Side-chain swaps in an antibody against a phage tail assembly chaperone-like protein

The target was a phage tail assembly chaperone-like domain-containing protein, or possibly one domain of it: MIIEAILKLNPKAEVSVSGDDINTIVWENGTPPIPKEQILAIIPQVELDIALDNLRAKRNKLLADSDYIVLADSTITPAKKSEWMNYRTALRNLTQGLDTIEKVNNVAYPLKPSK

The starting binder was an antibody Fv: VH: DVQLQESGPSLVKPSQTLSLTCSVTGDSITSDFWSWIRKFPGNRLEYMGYVLDDGGAIYNPSLKSRISITRDTSKNQYYLDLNSVTTEDTATYYCANDTGEYWGQGTLVTVSA VL: DIVLTQSPATLSVTPGNSVSLSCRASQSVGNNLHWYQQKSHESPRLLIKYADSLQSGIPSRFSGSGSGTDFTLSINSVETEDFGMYFCQQNGGSPTTFGGGTKLEIK

Predicted structure:
């Protein structure tokens, strides 16, 4: 988490850290040191950003798994297609309002359509 | 087709851990999300949580300090562990899939001294 | 948590009459509202997903409507097998929650 916070503050930073311990930071290749207080202050936002990225990756996989239903299968009834479109809309909106780690970790996934 | 069946003790003492198993047949447990839901006396339903297709779990925050939902893909089973139970945990426990179409028959668990 | 308030708590009806059951959410859930039936000593049975999507094998006398915070399950010409509990469920907000239920009973 320390390295991720440093890279958010300076994307070009070259550093090494042992055991995620803020007291072990080595600033390499002339990278300007960042005060520990600034690094610690951004950690909660970095944790949330990582959690959201992971959730978006999962959500995107679920969308991809269902893409063929809306593009390729002319045998789906209009009612069943509507159910799948509601599911996919819920997936596209999945991350809305998730402004804490707890909300991300406890997200309510939409109910998947039956075949 | 798809079938779910709960198994486990019908009586648990206060402060103990309630442990239930859901056995799934007719589908792979890795293809969907799988839930635990309970129904209290007086017909109130509570969504407890679910295990994801990758083995991660999502819990109702009201239970987070006491609940664990896990799975064993080789047995095609998933599990509920509820720690430190009280008489308030007396309920019928259901397992269910992520479409809401398939439910187990439910198992009554009584928490009593 | 999003609270789902179902009304009435008990509804007495003569078979053949039509009824409407209400589910109100404490905040908007969009159309992420689903309806279940549970008869005595049975598991819940899914009736409707996404407010108005009737599930396979469910009689056409069942229908759903609503969006946002106000939802209705309608049963046209209630049959004797329809008596039991009816629950709404939302997953538009975290955590997933159920309503308190409406008991449909014979008058």
């Amino acid at each position: 988490m320390i390295i991720e916070a440093i890279l958010k503050l300076n994307p070009k930073a070259e550093v090494s850290v042992s055991g995620d311990d803020i007291n072990t930071i080595v600033w390499e290749n002339g990278t300007p040191p960042i005060p520990k207080e600034q690094i610690l202050a951004i950690i909660p936002q970095v944790e949330l950003d990582i959690a959201l990225d992971n959730l978006r990756a999962k959500r995107n996989k679920l969308l991809a798994d269902s893409d063929y239903i809306v593009l390729a299968d002319s045998t789906i009834t209009p009612a069943k297609k509507s159910e799948w479109m509601n599911y996919r809309t819920a997936l596209r909106n999945l991350t809305q309002g998730l402004d804490t780690i707890e909300k991300v970790n406890n997200v309510a996934y939409p109910l998947k359509p039956s075949k | 087709d798809v079938q779910l069946q709960e198994s486990g003790p019908s009586l648990v003492k206060p402060s103990q851990t309630l442990s239930l198993t859901c056995s799934v047949t007719g589908d792979s447990i890795t293809s969907d999300f799988w839930s635990w839901i309970r129904k209290f006396p007086g017909n109130r339903l509570e969504y407890m949580g679910y295990v994801l297709d990758d083995g991660g779990a999502i819990y109702n925050p009201s239970l987070k300090s006491r609940i664990s939902i896990t799975r064993d893909t080789s047995k095609n089973q998933y599990y509920l562990d509820l720690n430190s139970v009280t008489t308030e945990d007396t309920a019928t426990y259901y397992c269910a899939n992520d479409t809401g179409e398939y439910w187990g028959q439910g198992t009554l668990v009584t928490v009593s001294a | 948590d999003i609270v789902l308030t179902q009304s009435p708590a008990t509804l007495s009806v003569t078979p053949g009459n039509s009824v409407s059951l209400s589910c109100r959410a404490s905040q908007s859930v969009g159309n992420n509202l689903h309806w279940y039936q549970q008869k005595s000593h049975e598991s819940p049975r899914l009736l409707i997903k996404y407010a108005d999507s009737l599930q396979s094998g469910i009689p056409s006398r069942f229908s759903g409507s609503g969006s946002g915070t106000d939802f209705t399950l309608s049963i046209n010409s209630v049959e004797t097998e329809d008596f039991g509990m009816y629950f709404c469920q939302q997953n538009g907000g975290s955590p997933t929650t159920f309503g308190g239920g409406t008991k449909l009973e014979i008058k």

Binder residues are marked HC for heavy chain or LC for light chain, and unmarked residues are the target's. Numbering is sequential along each chain. Every structure and every verdict on binding here came from computation, not experiment.

The site centred on a target loop running from V107 to K115, flanked by helical residues including K58, E83, N86, Y87 and N106. HC F33, HC Y50, HC L52 and HC I58 gathered around Y109. LC H34, LC K49 and LC Y50 lay against L111, and salt bridges reached K58, E83 and K112.

The first mutant, HC I58H in CDR-H2, gave a large predicted loss. The isoleucine had rested against N106 and Y109, and with histidine the antibody could not be placed reliably. A polar ring was probably a poor substitute for a branched hydrocarbon beside Y109.

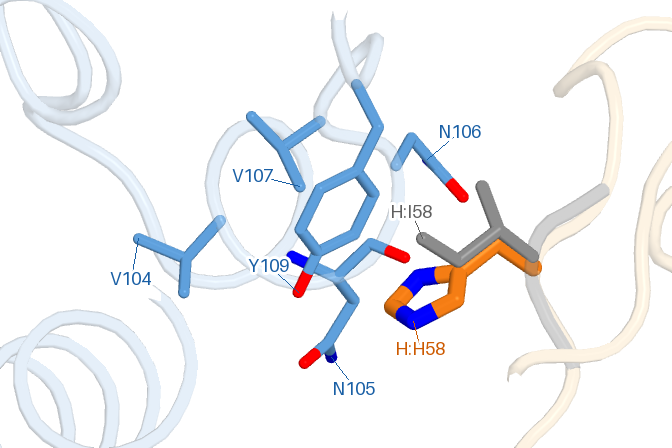
HC I58H is overlaid on the earlier pose near N106 and Y109, with the old side chain gray, the new one orange and target residues blue. In every panel, a dashed line is a polar contact in that particular model; a bond that most other predictions lack is treated as absent in the text.

LC Y50R, in CDR-L2, was expected to reduce affinity sharply. The tyrosine had touched E83, N86, Y87 and L111 and hydrogen-bonded to the L111 backbone. Arginine yielded no trustworthy pose, suggesting that a positive charge near E83 could not replace a ring spanning helix and loop.

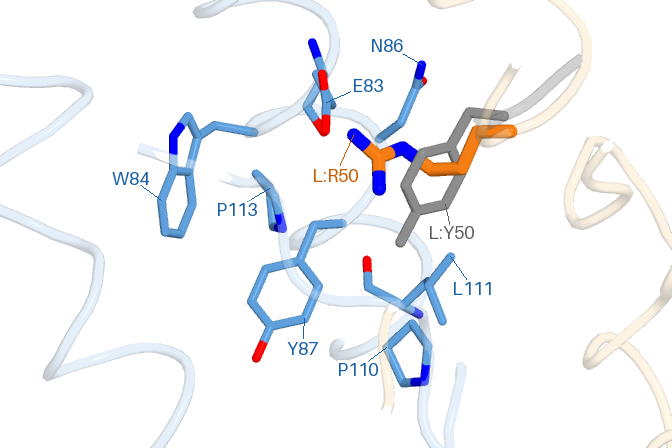
LC Y50R is overlaid on the earlier pose beside E83, N86, Y87 and L111.

With HC T99S in CDR-H3, the modelled interaction got stronger, and this mutant became the current lead. Threonine had contacted K112 and P113, whereas serine lay against L111 and K112. HC E101 engaged S114 more fully and LC N91 reached L111, although HC D98 let go of K112. Removing a methyl group may have let the target loop settle differently.

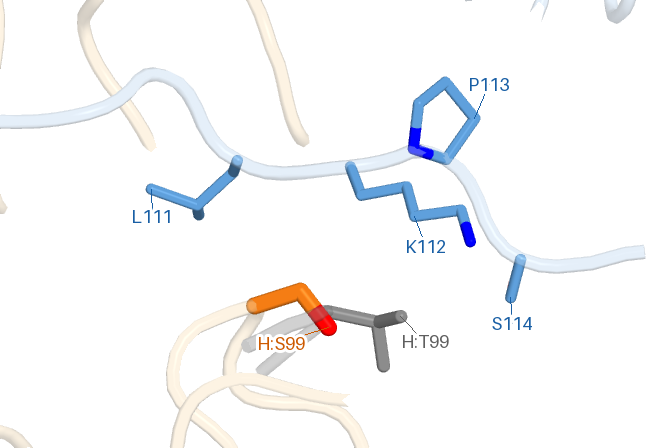
HC T99S is shown with L111, K112, P113 and S114.

Next door, HC D98Q brought a predicted gain and was carried forward. The aspartate had only grazed Y109 and L111, while glutamine hydrogen-bonded to the Y109 backbone. HC P61 lost its contact with N106. The longer, neutral amide plausibly suited the loop's backbone because it can donate hydrogen bonds as well as accept them.

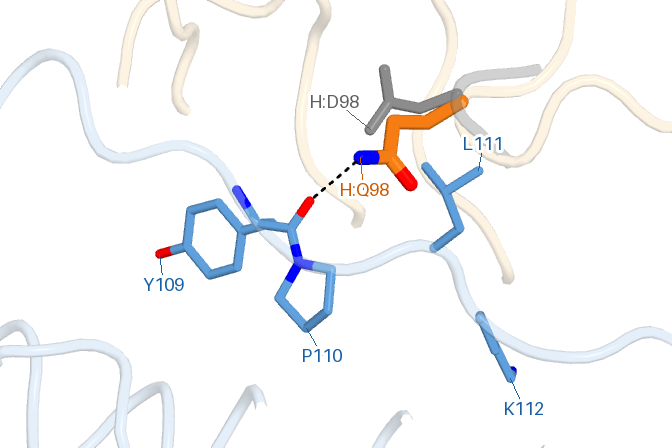
HC D98Q is shown beside Y109, P110, L111 and K112.

The framework swap LC K49S left predicted affinity about level and was not kept. Lysine had formed a salt bridge with E83, leaned on L111 and bonded to the K112 backbone. Serine offered just a hydrogen bond to E83, and the contacts alone did not explain why that cost so little.

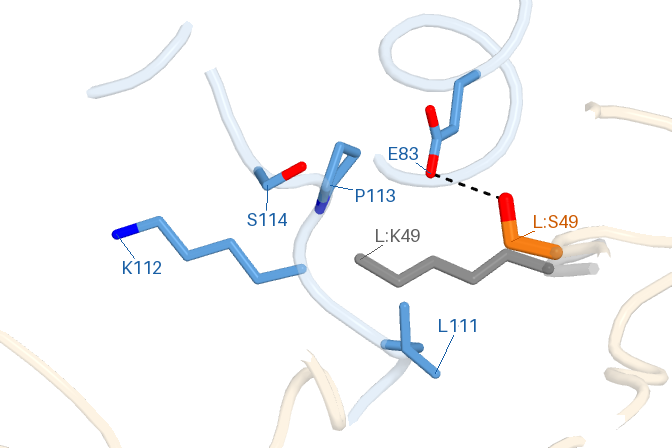
LC K49S is shown with E83, L111 and K112.

A mutant combining HC F33W, HC I58V, LC N31V and LC T96L was expected to enhance affinity, and it became the current lead. Tryptophan kept the phenylalanine's contacts with L62 and Y109 and added K112. HC V58 still met N106 and Y109, LC V31 traded a hydrogen bond to N86 for packing, and LC L96 reached A108 where threonine had made no lasting contact.

Elsewhere, HC D32 regained a salt bridge with K112, while HC Q98 lost its bond to Y109. Broader nonpolar contact was a likely reason for the predicted gain, but no single swap could be credited.

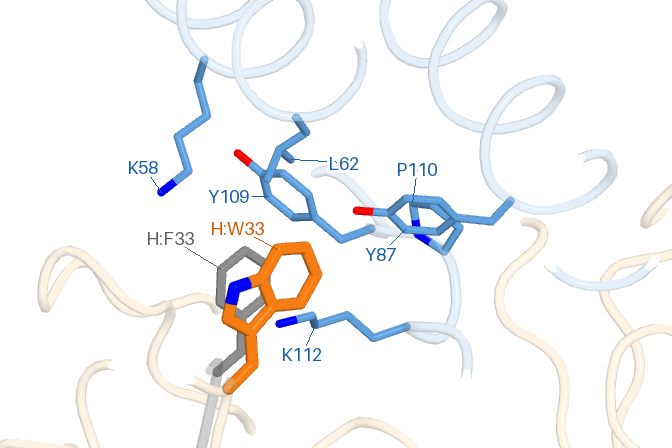
HC F33W is shown among target residues including L62, Y109 and K112.

Together, HC D32N, HC L52A, HC E101H and LC Y50H made the modelled interaction much weaker. The antibody adopted a different pose. HC N32 lay against E102 instead of pairing with K112, HC A52 lost Y109, and HC H101 met N105 instead of S114. LC H50 left the tyrosine's site around L111 for K58, V107 and Y109. With several anchors altered at once, the cause could not be isolated.

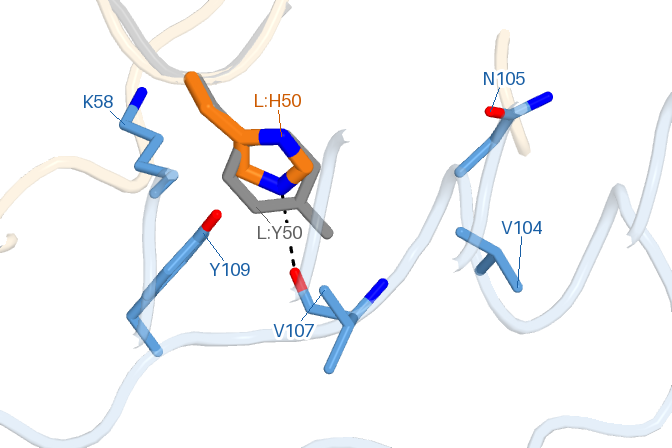
LC Y50H is shown near K58, V107 and Y109, with the old binder overlaid on the new pose.

HC A57T made no appreciable difference to predicted binding, so the current lead stood. Alanine and threonine both merely brushed N105, suggesting that this CDR-H2 position was too peripheral for a slightly larger side chain to matter.

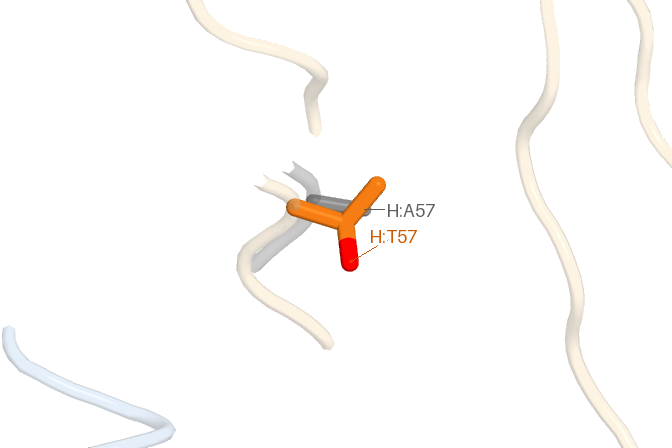
HC A57T is shown with no target residue close enough to draw.

Combining HC Q98P, LC N32V, LC K49R and LC G93N produced a large predicted loss. In the current lead, HC Q98 had bonded to the backbone of P110 and K112 and rested on L111. Proline, which has no hydrogen-bond donor, only skimmed L111. LC R49 kept the E83 salt bridge but lost the lysine's bonds to K112 and S114 and sat near the like-charged K80. The other two positions hardly touched the target before or after. Lost hydrogen bonds along the loop were a plausible cause, though the swaps were not tested separately.

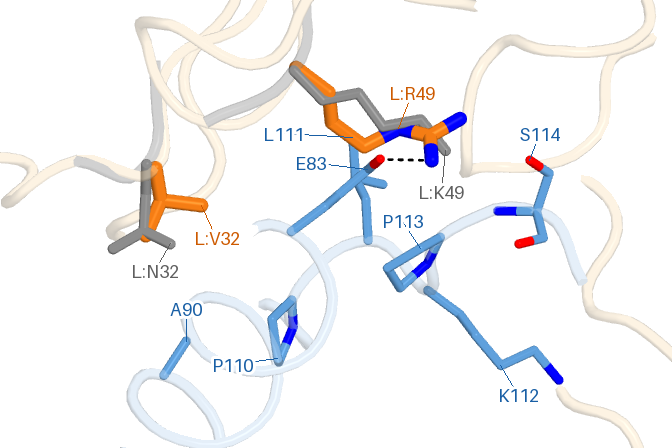
LC K49R and LC N32V are shown with E83, A90 and the stretch from P110 to S114.

The mutant carrying HC L52T, HC V58P, LC N32D and LC Y50V was expected to reduce affinity greatly. No dependable pose emerged, so its new contacts were unknown. HC L52 and HC V58 had both flanked Y109, LC Y50 had covered L111, and LC N32 had been marginal. Disturbing the packing on both sides of the site may have been too much.

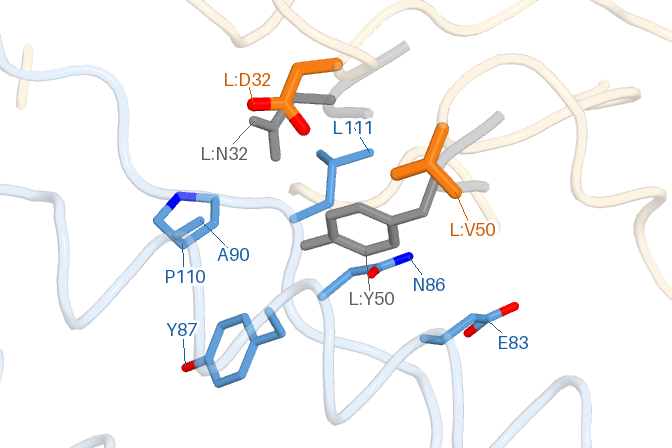
LC Y50V and LC N32D are shown with E83, N86, Y87, A90, P110 and L111.

After LC Q55E, the modelled interaction was about as strong as before, and the swap was dropped. Glutamine had hydrogen-bonded to E83 and S114, whereas glutamate placed a negative charge near E83. That looked unfavorable, and it was unclear whether a new contact between HC L52 and K58 compensated.

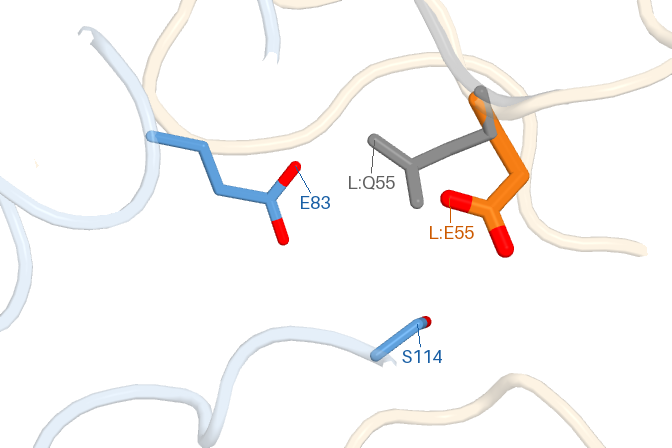
LC Q55E is shown beside E83 and S114.

LC G92N, in CDR-L3, was neutral for predicted affinity and was not adopted. Glycine had made no consistent contact, and asparagine scarcely reached A108. Contacts elsewhere came and went, but the added side chain apparently found little to hold.

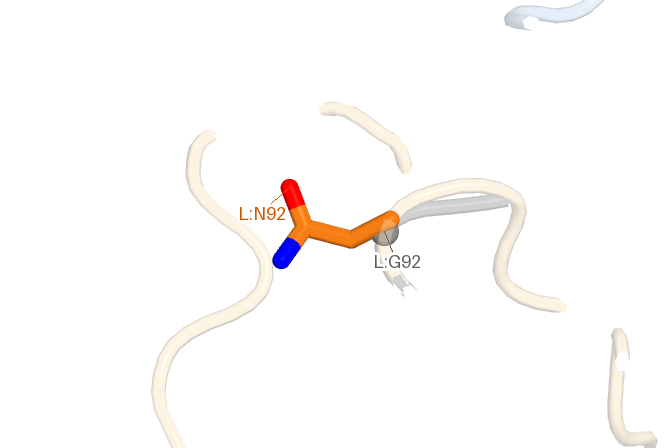
LC G92N is shown without target residues, none being near enough to draw.

HC Y50S, in CDR-H2, resulted in a predicted loss. This tyrosine had pressed against Y109 and hydrogen-bonded to the backbone of V107 and Y109, and serine did neither. HC V58 also lost Y109, while HC D32 and HC W33 lost K112. New backbone bonds elsewhere did not make up the difference. The ring probably served both as a packing surface and as a spacer that carried the hydroxyl to the loop.

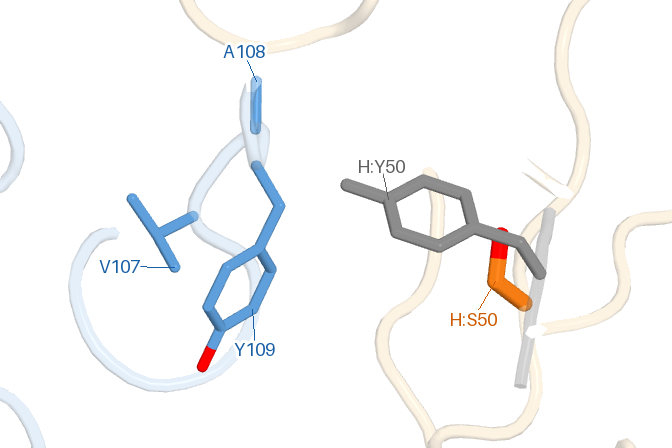
HC Y50S is shown with V107, A108 and Y109.

With HC E101D, expected affinity stayed essentially the same, and the current lead was retained. The shorter acid kept the hydrogen bond to S114 but no longer packed against it. LC K49 lost its salt bridge with E83 as LC S53 gained a hydrogen bond there. Either acid seemed adequate beside S114.

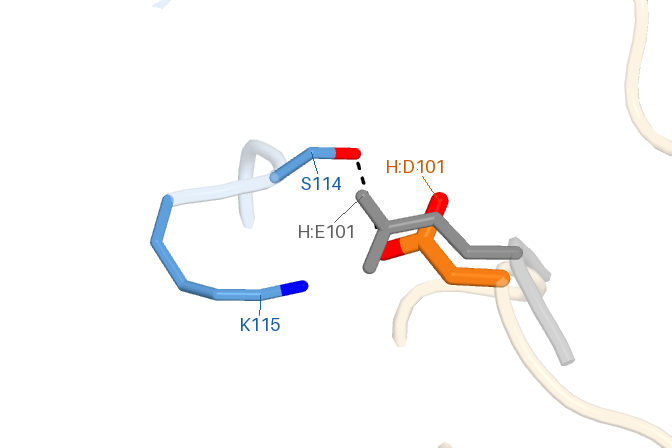
HC E101D is shown next to S114 and K115.

HC I29V, in CDR-H1, gave neither a predicted gain nor a loss and was left behind. Neither residue made sustained contact with the target, so trimming one carbon presumably left the interface alone.

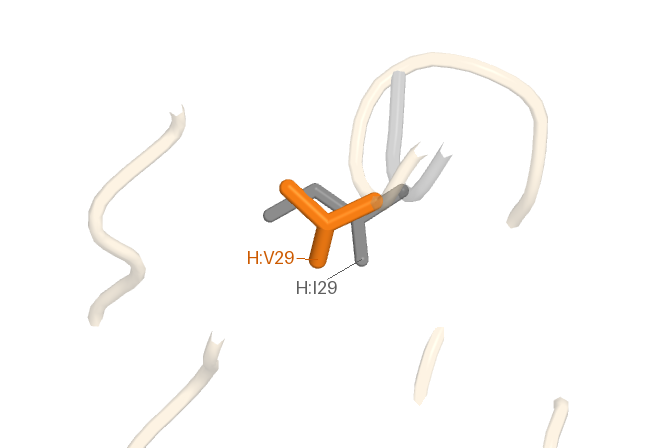
HC I29V is shown with no target residue within drawing distance.

The modelled interaction got far weaker when HC V58M, HC Q98V, LC K49H and LC Y50E came together. The complex could not be modelled with confidence. The old residues had contacted N106, much of the loop and the helix around E83. Valine lacks the glutamine's hydrogen-bonding amide, and replacing a lysine while adding an acid near E83 might have caused repulsion, but these remained inferences.

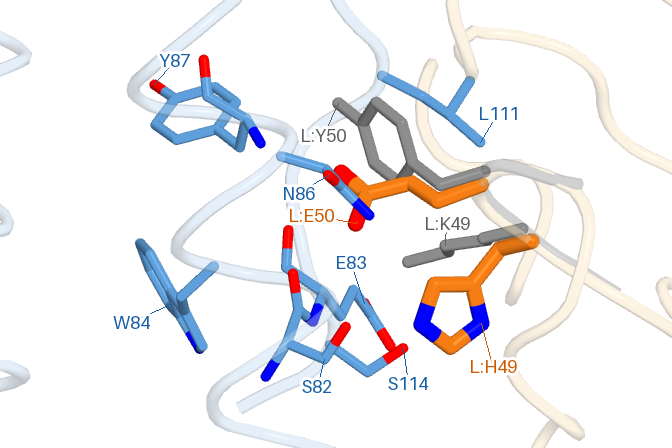
LC K49H and LC Y50E are overlaid on the earlier pose near E83, N86, Y87 and L111.

HC L52I, HC D53Y, LC N91I and LC S94Y jointly led to a large predicted loss, again without a reliable pose. LC N91 had bonded to the Y109 backbone and lain against P110 and L111, and LC S94 had bonded to the N106 backbone. HC L52 had touched Y109, while HC D53 had no stable contact in the current lead. Lost backbone bonds or crowding by the new rings could have been responsible.

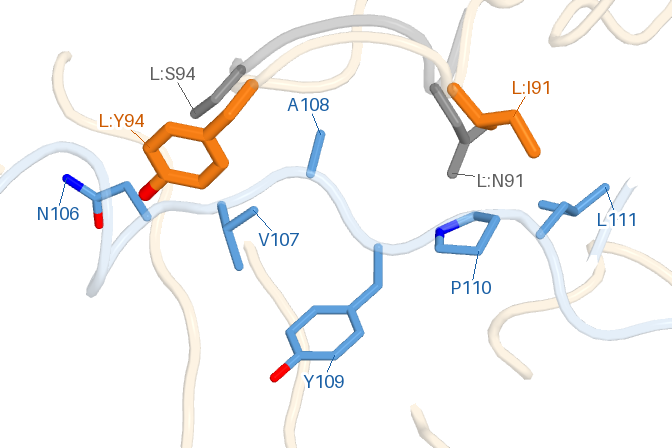
LC N91I and LC S94Y are overlaid on the earlier pose along the stretch from N106 to L111.

The best design overall carried HC F33W, HC I58V, HC D98Q, HC T99S, LC N31V and LC T96L. Its interface was modelled with confidence, and its predicted binding was far stronger than that of the starting antibody.

Its sequence was: VH: DVQLQESGPSLVKPSQTLSLTCSVTGDSITSDWWSWIRKFPGNRLEYMGYVLDDGGAVYNPSLKSRISITRDTSKNQYYLDLNSVTTEDTATYYCANQSGEYWGQGTLVTVSA VL: DIVLTQSPATLSVTPGNSVSLSCRASQSVGVNLHWYQQKSHESPRLLIKYADSLQSGIPSRFSGSGSGTDFTLSINSVETEDFGMYFCQQNGGSPLTFGGGTKLEIK

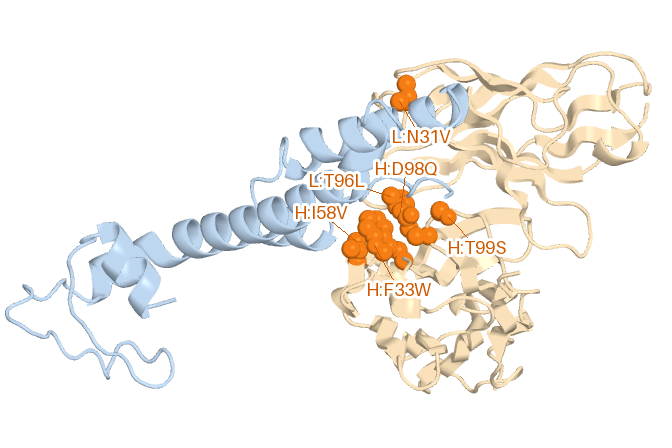
The whole final complex is shown with the target pale blue, the binder pale orange and side chains that differ from the start as orange spheres.

The predictions favored a binder that packed around Y109 and L111 while hydrogen-bonding to the backbone of their loop. Both HC Y50 and LC Y50 were best left as tyrosines, since every mutant replacing either showed a predicted loss. Around Y109, the preferred set also included the aromatic HC W33 and the aliphatic HC L52 and HC V58, with nonpolar LC V31 and LC L96 meeting N86 and A108. The tryptophan, both valines and LC L96 were supported only as a group.

Along the loop, the models preferred a neutral amide at HC Q98 and a small side chain at HC S99, and the best design retained polar LC N91 and LC S94 as backbone partners. Acidic HC D32 and HC D54 paired with K112 and K58, while the polar contacts to E83 and S114 tolerated some single swaps. The predictions argued against histidine at HC position 58, against giving up either tyrosine, and against combinations that removed several of the loop's hydrogen-bond partners at once.